# A minibinder on the surface of a CBS domain protein

The binder covered one face of a target helix and the loops beside it, a surface where exposed hydrophobic side chains lay among acidic and amide groups. The target was a CBS domain-containing protein from Bacillota, and the 81-residue minibinder met it mainly through its third and fourth helices.

Target sequence: MLVKDLMSTSIICVQPNDTYEQISFIMKCEDIGIVPVCDIQNHLLGVITDRDMLIRREKGKTAETLMTPSPVTVNAGDDIHQAALKFSKYGIRRLPVIDGERLVGMLTFKDMAKKKFLTAEIGHIIYNICNHNN

Starting binder: MSPEEQLEIIARRLSGADLSSSVRAELLRKLEEAKRSGDPEELIAFGKALLKAMKKAVRRGNRELQAFFHELFRRAADIVD

Modelled complex:
Amino acid sequence: MLVKDLMSTSIICVQPNDTYEQISFIMKCEDIGIVPVCDIQNHLLGVITDRDMLIRREKGKTAETLMTPSPVTVNAGDDIHQAALKFSKYGIRRLPVIDGERLVGMLTFKDMAKKKFLTAEIGHIIYNICNHNN
Amino acid sequence: MSPEEQLEIIARRLSGADLSSSVRAELLRKLEEAKRSGDPEELIAFGKALLKAMKKAVRRGNRELQAFFHELFRRAADIVD
């Protein structure tokens, strides 16, 4: 089973010039703690987490200045167990999915948890999320 | 610019846009509820509807409509703060 078989393709990116207020509003509206930053060609430039919003909070700041560049990602063609390893290793709940440099989806551990054959991997992901110090 | 002025601009932009009648009606209804109530939760409900419409425009490759909804979303976000 490939990452592209489970990923969400209906995703909202923020643009580099989007403001703190717009990013915050997206997070509220989508009930999410991570948003991707993409250019006009859908190349993934970075990600912004709710933690980034707290630490780097300044009025008038843009996504480009708030983002973490070179984020942890998975490829659309990767085996789903490679994604499970990254969820576990980094204690994260959402992964940008790329094809080359282009963002093509988002994968969540919730999407993973719907698959019964991943029960052990899901247990490790939950453990690392609950015990992640950052 | 006041929140009331922003809401009026958004309403005029929605009324004049080349949208399906059902999409226009849903967005205007939610916007009017936000205007009438003054409740931040109603503005969030409008924001959710804008993002839903924008996701559909993105999926269909309609960049003009994507940009239109993005601009309205920007205006709505400015009202929240």

All structures were predicted, and every verdict on binding was computed from their interfaces rather than measured. Each mutant carried two binder substitutions and was compared with the design it came from, the incumbent, or best design so far.

## The helix face around target Phe25

The first mutant changed glycine 47 to alanine and alanine 76 to lysine. Gly47 had grazed target Phe25 and Cys29, while Ala76 rested on Phe25. Taken together, the substitutions appeared to disfavor predicted binding strongly. No reliable bound arrangement emerged. Both added bulk near Phe25, so crowding was a plausible cause.

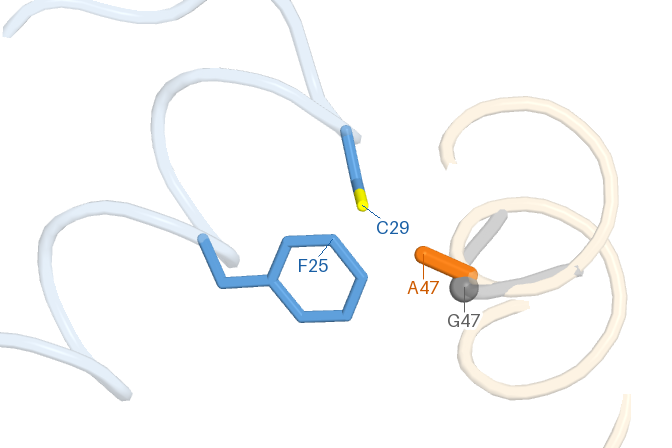
Glycine 47 to alanine, laid onto the earlier pose beside target Phe25 and Cys29, with the old residue gray, the new one orange and the target's residues blue. Throughout, dashed lines are the polar contacts of just the one model drawn; only those that persist from model to model count as bonds in the text.

Next came isoleucine 44 to phenylalanine and alanine 76 to phenylalanine. Ile44 had lightly touched target Phe25 and Cys29, and Ala76 lay against Phe25. The modelled interaction suffered greatly, and the binder could not be placed with confidence. Aromatic rings often pack well together, but there may have been no room for two more.

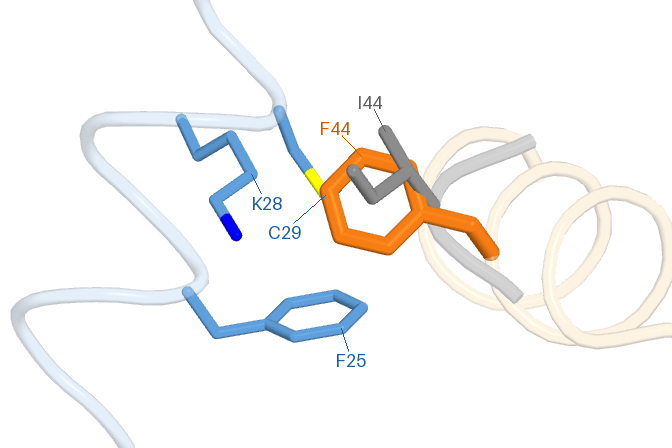
Isoleucine 44 to phenylalanine, with target Phe25, Lys28 and Cys29.

## The target's acidic side chains

Arginine 74 to leucine was paired with aspartate 81 to glutamate. Arg74 had formed a salt bridge with target Asp18 and leaned on Gln22, while Asp81 touched target Glu21. Applied to this binder, the pair was predicted to be highly detrimental. No dependable pose remained. Leucine cannot form a salt bridge, which made it the likelier cause.

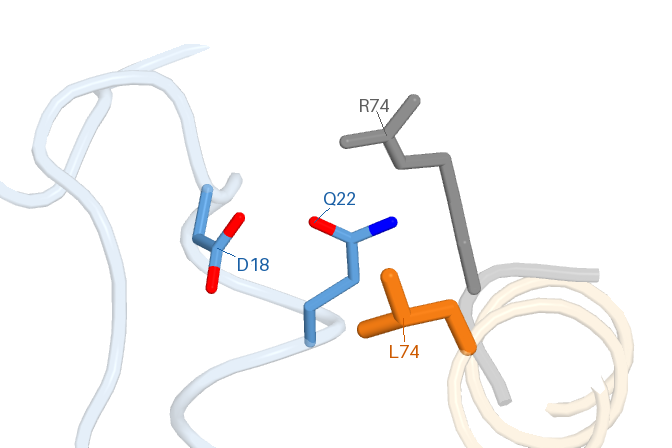
Arginine 74 to leucine, with target Asp18 and Gln22.

Another mutant combined lysine 55 to serine with arginine 74 to glutamate. Lys55 had lain against target Ile12 and paired with Glu30, as Arg74 did with target Asp18. In the prediction, these changes weighed heavily against binding and left the pose uncertain. Removing two positive partners and placing an acid near Asp18 probably spoiled the charge match.

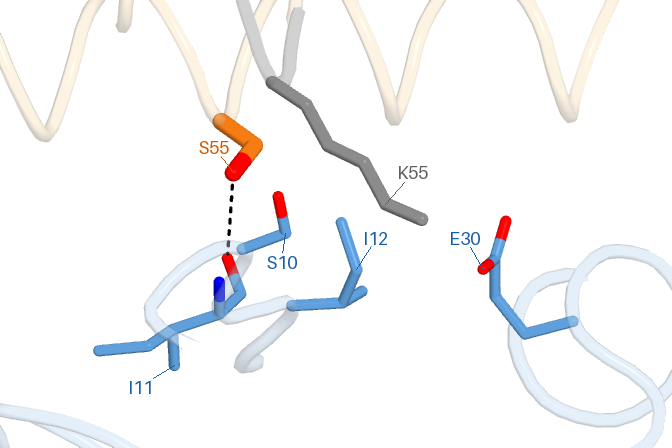
Lysine 55 to serine, with target Ser10, Ile11, Ile12 and Glu30.

## Target Ile12 and the edges of the site

Methionine 54 to glutamate came with valine 80 to alanine. Met54 had contacted target Ile12, and Val80 target Phe25. The predicted interaction benefited, and this mutant became the incumbent. Both new residues kept those partners, while binder Leu51 lost its packing with target Cys29 and binder Ala76 with Phe25. The contacts did not explain the gain.

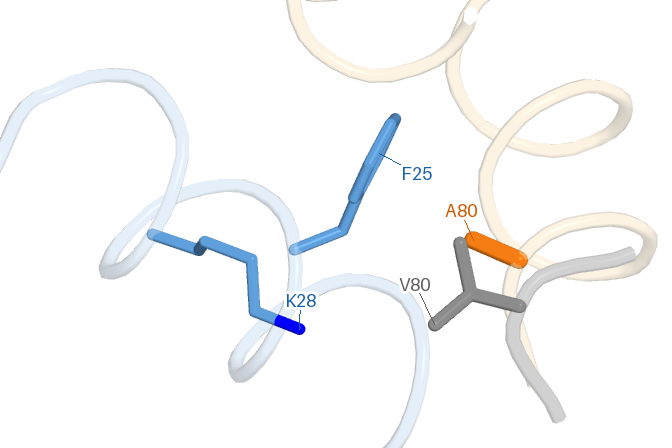
Valine 80 to alanine, with target Phe25 and Lys28.

The following mutant changed leucine 51 to isoleucine and glutamine 66 to arginine. Leu51 had sat against target Ile12, Ile26 and Glu30, whereas Gln66 had no lasting partner. The pair was predicted to be beneficial and was carried forward.

Ile51 exchanged target Ile26 for Cys29, and Arg66 hydrogen-bonded to target Asn42 and the Ile40 backbone. Binder Lys55 also reached target Ile11, and binder Arg74 gained hydrogen bonds to target Gln15 and Asn17. Arginine's length and multiple donors may have secured the Ile40 loop, although neither substitution was tested alone.

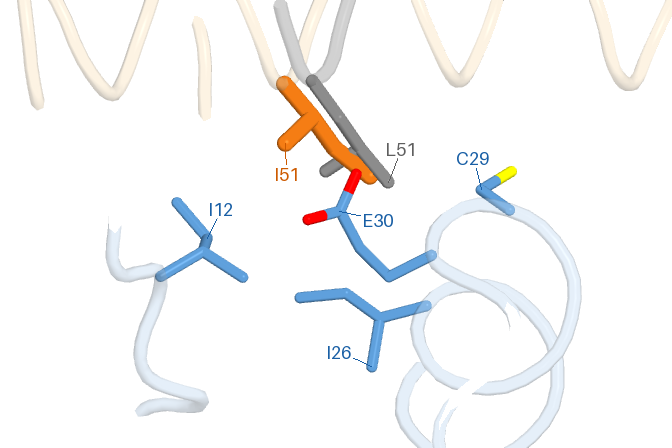
Leucine 51 to isoleucine, with target Ile12, Ile26, Cys29 and Glu30.

## The polar contacts along binder helix 4

Arginine 74 to leucine returned, now with aspartate 81 to asparagine. Arg74 had engaged target Gln15, Asn17, Asp18 and Gln22, and Asp81 sat near the like charge of target Glu21. Together they appeared to disfavor computed binding sharply. Leu74 kept only Gln22, Asn81 still touched Glu21, and helix 3 lost several packing contacts. Any relief of repulsion was probably outweighed by the missing polar network.

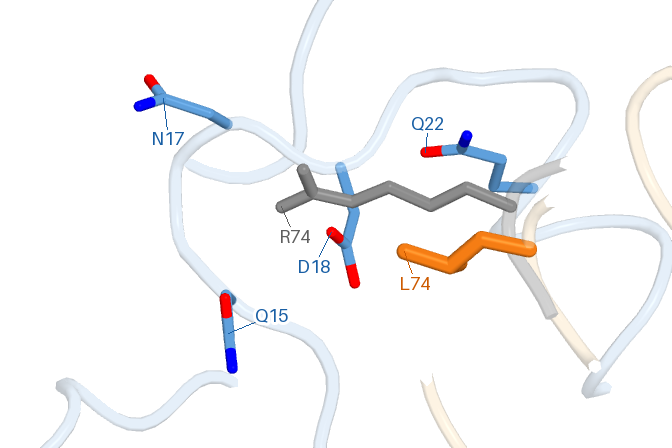
Arginine 74 to leucine, with target Gln15, Asn17, Asp18 and Gln22.

Glutamate 54 to aspartate was tried with aspartate 78 to asparagine. Glu54 had rested on target Ile12, and Asp78 hydrogen-bonded to target Gln22. The modelled interaction suffered badly. Asp54 scarcely reached Ile12, and Asn78 lost the hydrogen bond and only brushed target Glu21. Binder Lys55 also left Ile12, and binder Arg66 released target Asn42. Even conservative changes, it seemed, could remove useful reach or charge.

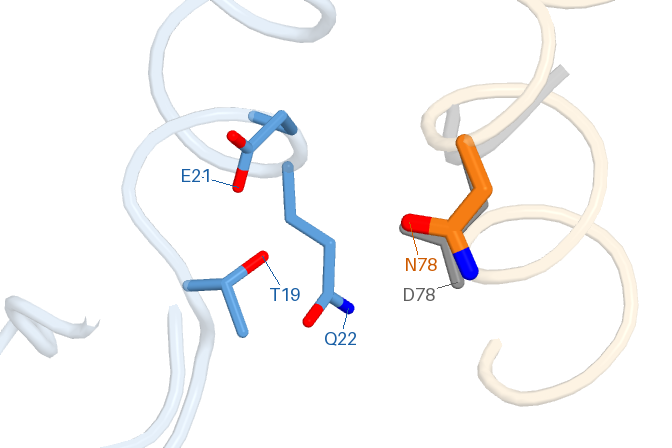
Aspartate 78 to asparagine, with target Thr19, Glu21 and Gln22.

The next substitutions were valine 58 to asparagine and arginine 66 to glutamate. Val58 had skimmed target Asn42, while Arg66 bonded to that residue and the Ile40 backbone. They were predicted to be very detrimental. Asn58 made only glancing contacts and Glu66 no steady ones, although binder Arg59 gained a hydrogen bond to target Ser10. Glutamate cannot donate to a backbone carbonyl, which likely contributed.

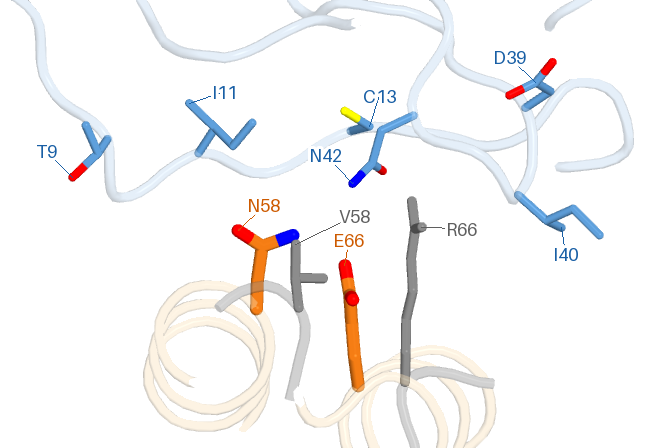
Arginine 66 to glutamate and valine 58 to asparagine, with target Thr9, Ile11, Ile40 and Asn42.

Glutamate 54 to aspartate was then combined with arginine 74 to methionine. Glu54 had touched target Ile12, and Arg74 had bonded to target Gln15, Asn17 and Asp18. The combination appeared to weaken predicted binding greatly. The binder shifted, with Asp54 bonding to target Ser10, Met74 hardly reaching Asp18, and more binder residues settling on target Phe25. The lost polar contacts may have helped hold the original position.

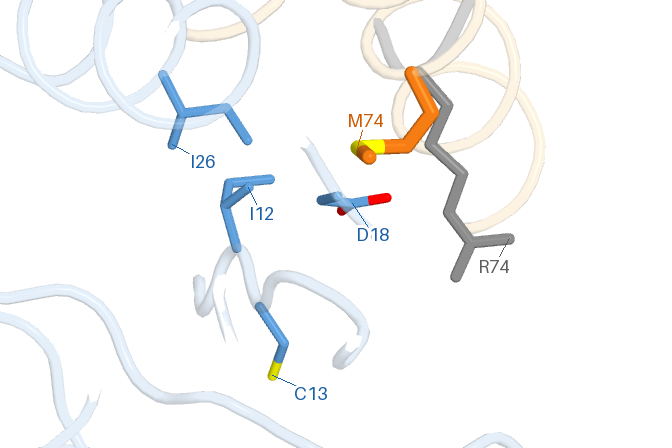
Arginine 74 to methionine, with the old binder laid onto the new pose near target Ile12, Cys13, Asp18 and Ile26.

Alanine 67 to glutamine accompanied aspartate 81 to proline. Ala67 had lacked a steady contact, and Asp81 lay against target Glu21. The computed interaction benefited, making this the incumbent. Gln67 hydrogen-bonded to target Gln15, while binder Arg74 gave up its bonds to Gln15 and Asn17. Pro81 merely grazed target Lys28. The gain could have come from the new hydrogen bond, from removing an acid beside Glu21, or from both.

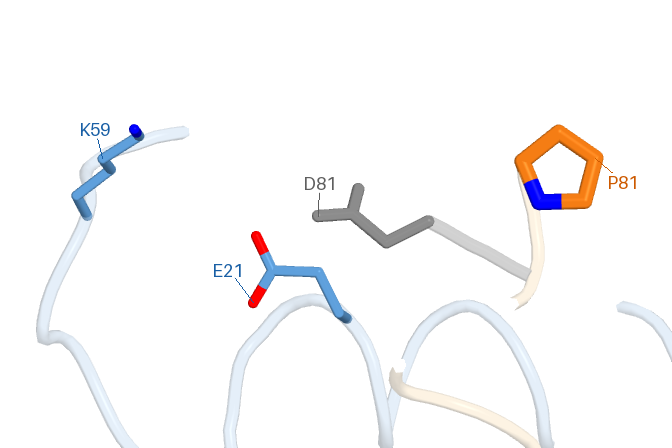
Aspartate 81 to proline, with target Glu21 and Lys59.

Histidine 70 to proline was paired with arginine 74 to threonine. His70 had touched target Gln15 and hydrogen-bonded to Asp18, the salt-bridge partner of Arg74. The pair was predicted to be severely detrimental, and no trustworthy pose emerged. Both partners of Asp18 were gone, and proline, lacking a backbone amide hydrogen, may also have distorted helix 4.

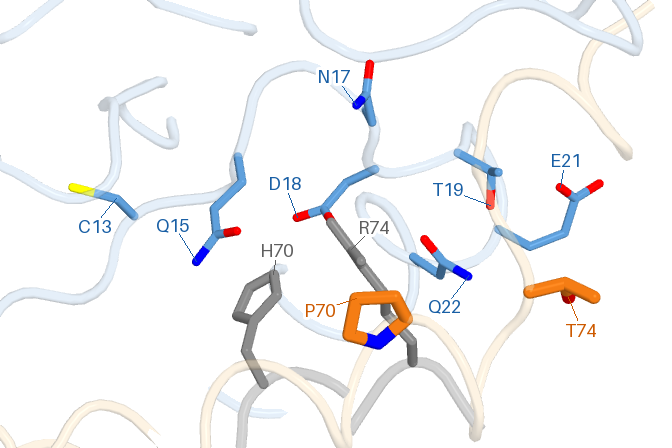
Arginine 74 to threonine and histidine 70 to proline, laid onto the earlier pose near target Gln15, Asp18 and Gln22.

Another mutant changed lysine 48 to arginine and arginine 63 to tyrosine. Lys48 had contacted target Cys29, while Arg63 lay on target Gln41, near target Arg102. Together they appeared neutral for predicted binding, so the incumbent stayed. Arg48 added a hydrogen bond to the Cys29 backbone, and Tyr63 made one to Arg102. Such bonds may only have repaid the cost of displacing water.

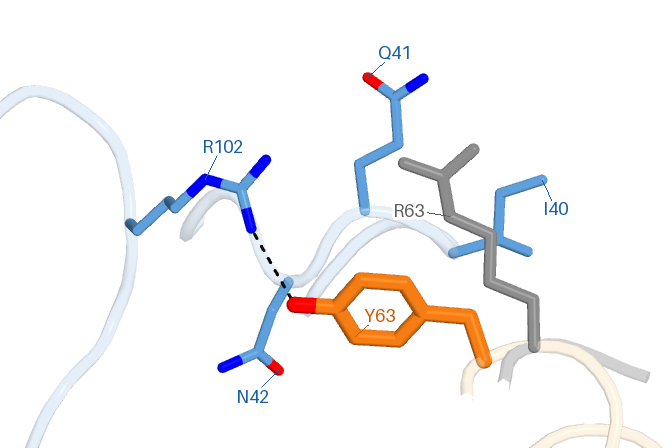
Arginine 63 to tyrosine, with target Ile40, Gln41, Asn42 and Arg102.

## Around target Asp18 and Gln22

Arginine 74 to histidine came with alanine 77 to phenylalanine. Arg74 had paired with target Asp18, and Ala77 sat against target Gln22 and Phe25. The predicted interaction suffered heavily, and the binder's placement became uncertain. Histidine is shorter than arginine and mostly uncharged, and a ring at position 77 may have held the helices apart.

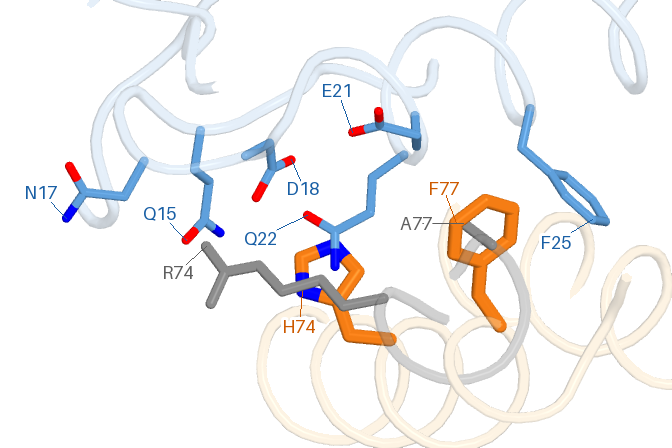
Alanine 77 to phenylalanine and arginine 74 to histidine, with target Asp18, Gln22 and Phe25.

Glutamate 54 to alanine and arginine 74 to lysine followed. Glu54 had met target Ile12, and Arg74 target Asp18 and Gln22. These changes were predicted to be strongly detrimental. Lys74 kept both the salt bridge and the Gln22 contact, but Ala54 scarcely met Ile12 and binder Ile51 lost it. A positive charge at 74 was apparently not enough, either because helix 3 loosened or because arginine's shape mattered.

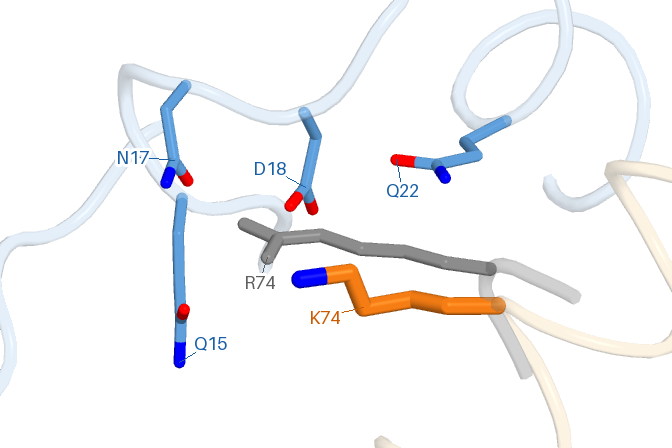
Arginine 74 to lysine, with target Gln15, Asn17, Asp18 and Gln22.

The same positions, with the same target partners, were changed again by glutamate 54 to leucine and arginine 74 to alanine. Taken together, they appeared to disfavor modelled binding strongly. No convincing complex was available to inspect. Leucine should be chemically compatible with target Ile12, so suspicion fell mainly on the loss of arginine.

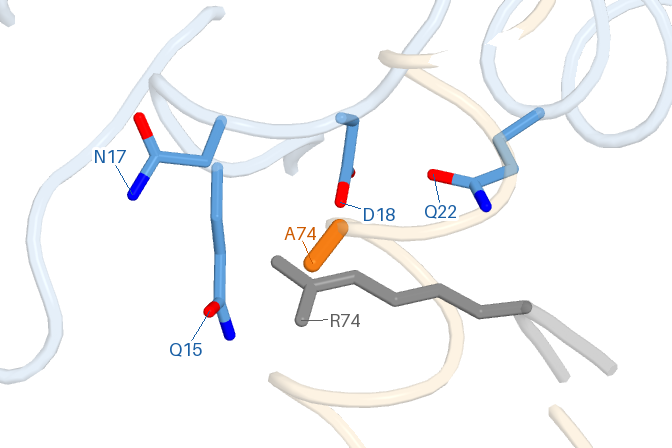
Arginine 74 to alanine, laid onto the earlier pose near target Gln15, Asn17, Asp18 and Gln22.

## The end of the target helix

Isoleucine 51 to arginine was combined with arginine 74 to serine. Ile51 had touched target Ile12, Cys29 and Glu30, and Arg74 target Asp18 and Gln22. The computed interaction suffered, though less than with the other replacements of Arg74. Arg51 lay along target Ile12 and Ile26 and formed a salt bridge with Glu30, while Ser74 kept only Gln22. The new bridge may have partly offset the lost one.

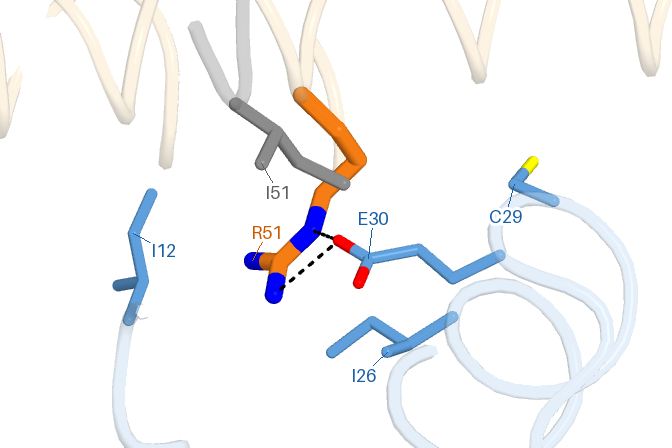
Isoleucine 51 to arginine, with target Ile12, Ile26, Cys29 and Glu30.

Alanine 76 to methionine was tried with alanine 80 to phenylalanine. Both alanines had touched target Phe25, Ala76 only faintly. The pair was predicted to be highly detrimental. Both new side chains packed against Phe25, and Phe80 also reached target Lys28 and Cys29. However, binder Arg66 lost its bond to the target Ile40 backbone, and binder His70 its packing with target Asp18. Bulk at one end may have levered the binder away elsewhere.

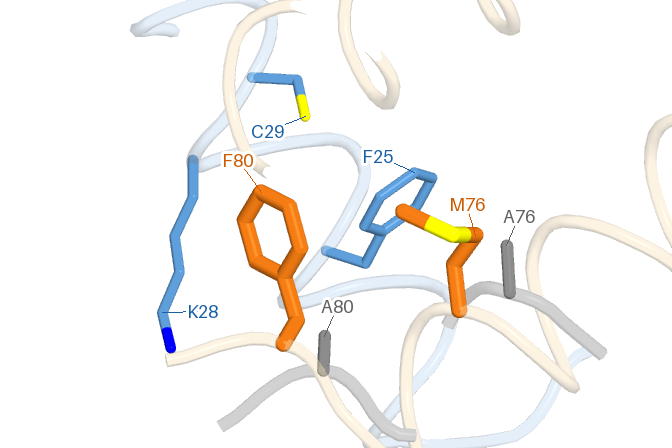
Alanine 80 to phenylalanine and alanine 76 to methionine, with target Phe25, Lys28 and Cys29.

## The interface as a whole

The best design carried leucine 51 to isoleucine, methionine 54 to glutamate, glutamine 66 to arginine, alanine 67 to glutamine, valine 80 to alanine and aspartate 81 to proline. It was predicted to bind far better than the starting binder, with a confidently modelled interface.

Final binder: MSPEEQLEIIARRLSGADLSSSVRAELLRKLEEAKRSGDPEELIAFGKALIKAEKKAVRRGNRELRQFFHELFRRAADIAP

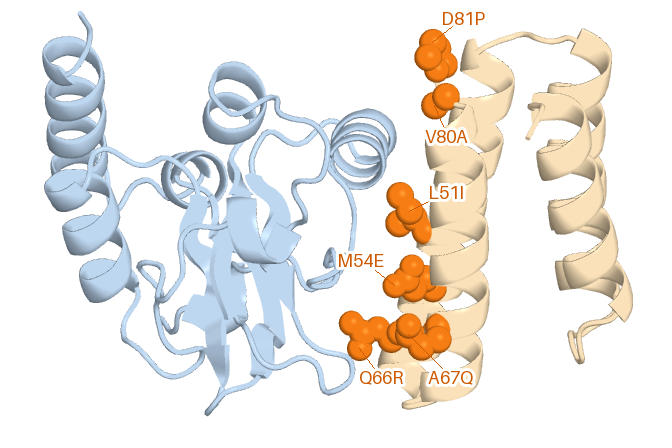
The final complex, with the target pale blue, the binder pale orange and the side chains that differ from the start as orange spheres.

The predictions favored a compact hydrophobic center. Binder Phe73, never varied, covered target Phe25, Ile26 and Cys29, with alanines at 76, 77 and 80 close by. On helix 3, they favored side chains able to reach target Ile12, namely Ile51, Glu54 and Lys55, the last also pairing with target Glu30.

Around that center, they favored well-matched polar partners: binder Arg74 and His70 for target Asp18, Arg66 for the target's Ile40 backbone and Asn42, Gln67 for target Gln15, and Asp78 for target Gln22. An uncharged side chain at binder position 81 may also have helped.

Because substitutions always came in pairs, each single-position preference remained an inference. The clearest patterns in the predictions argued against replacing binder Arg74, even with lysine, shortening binder Glu54, putting an acid at position 66, or enlarging the small residues facing target Phe25.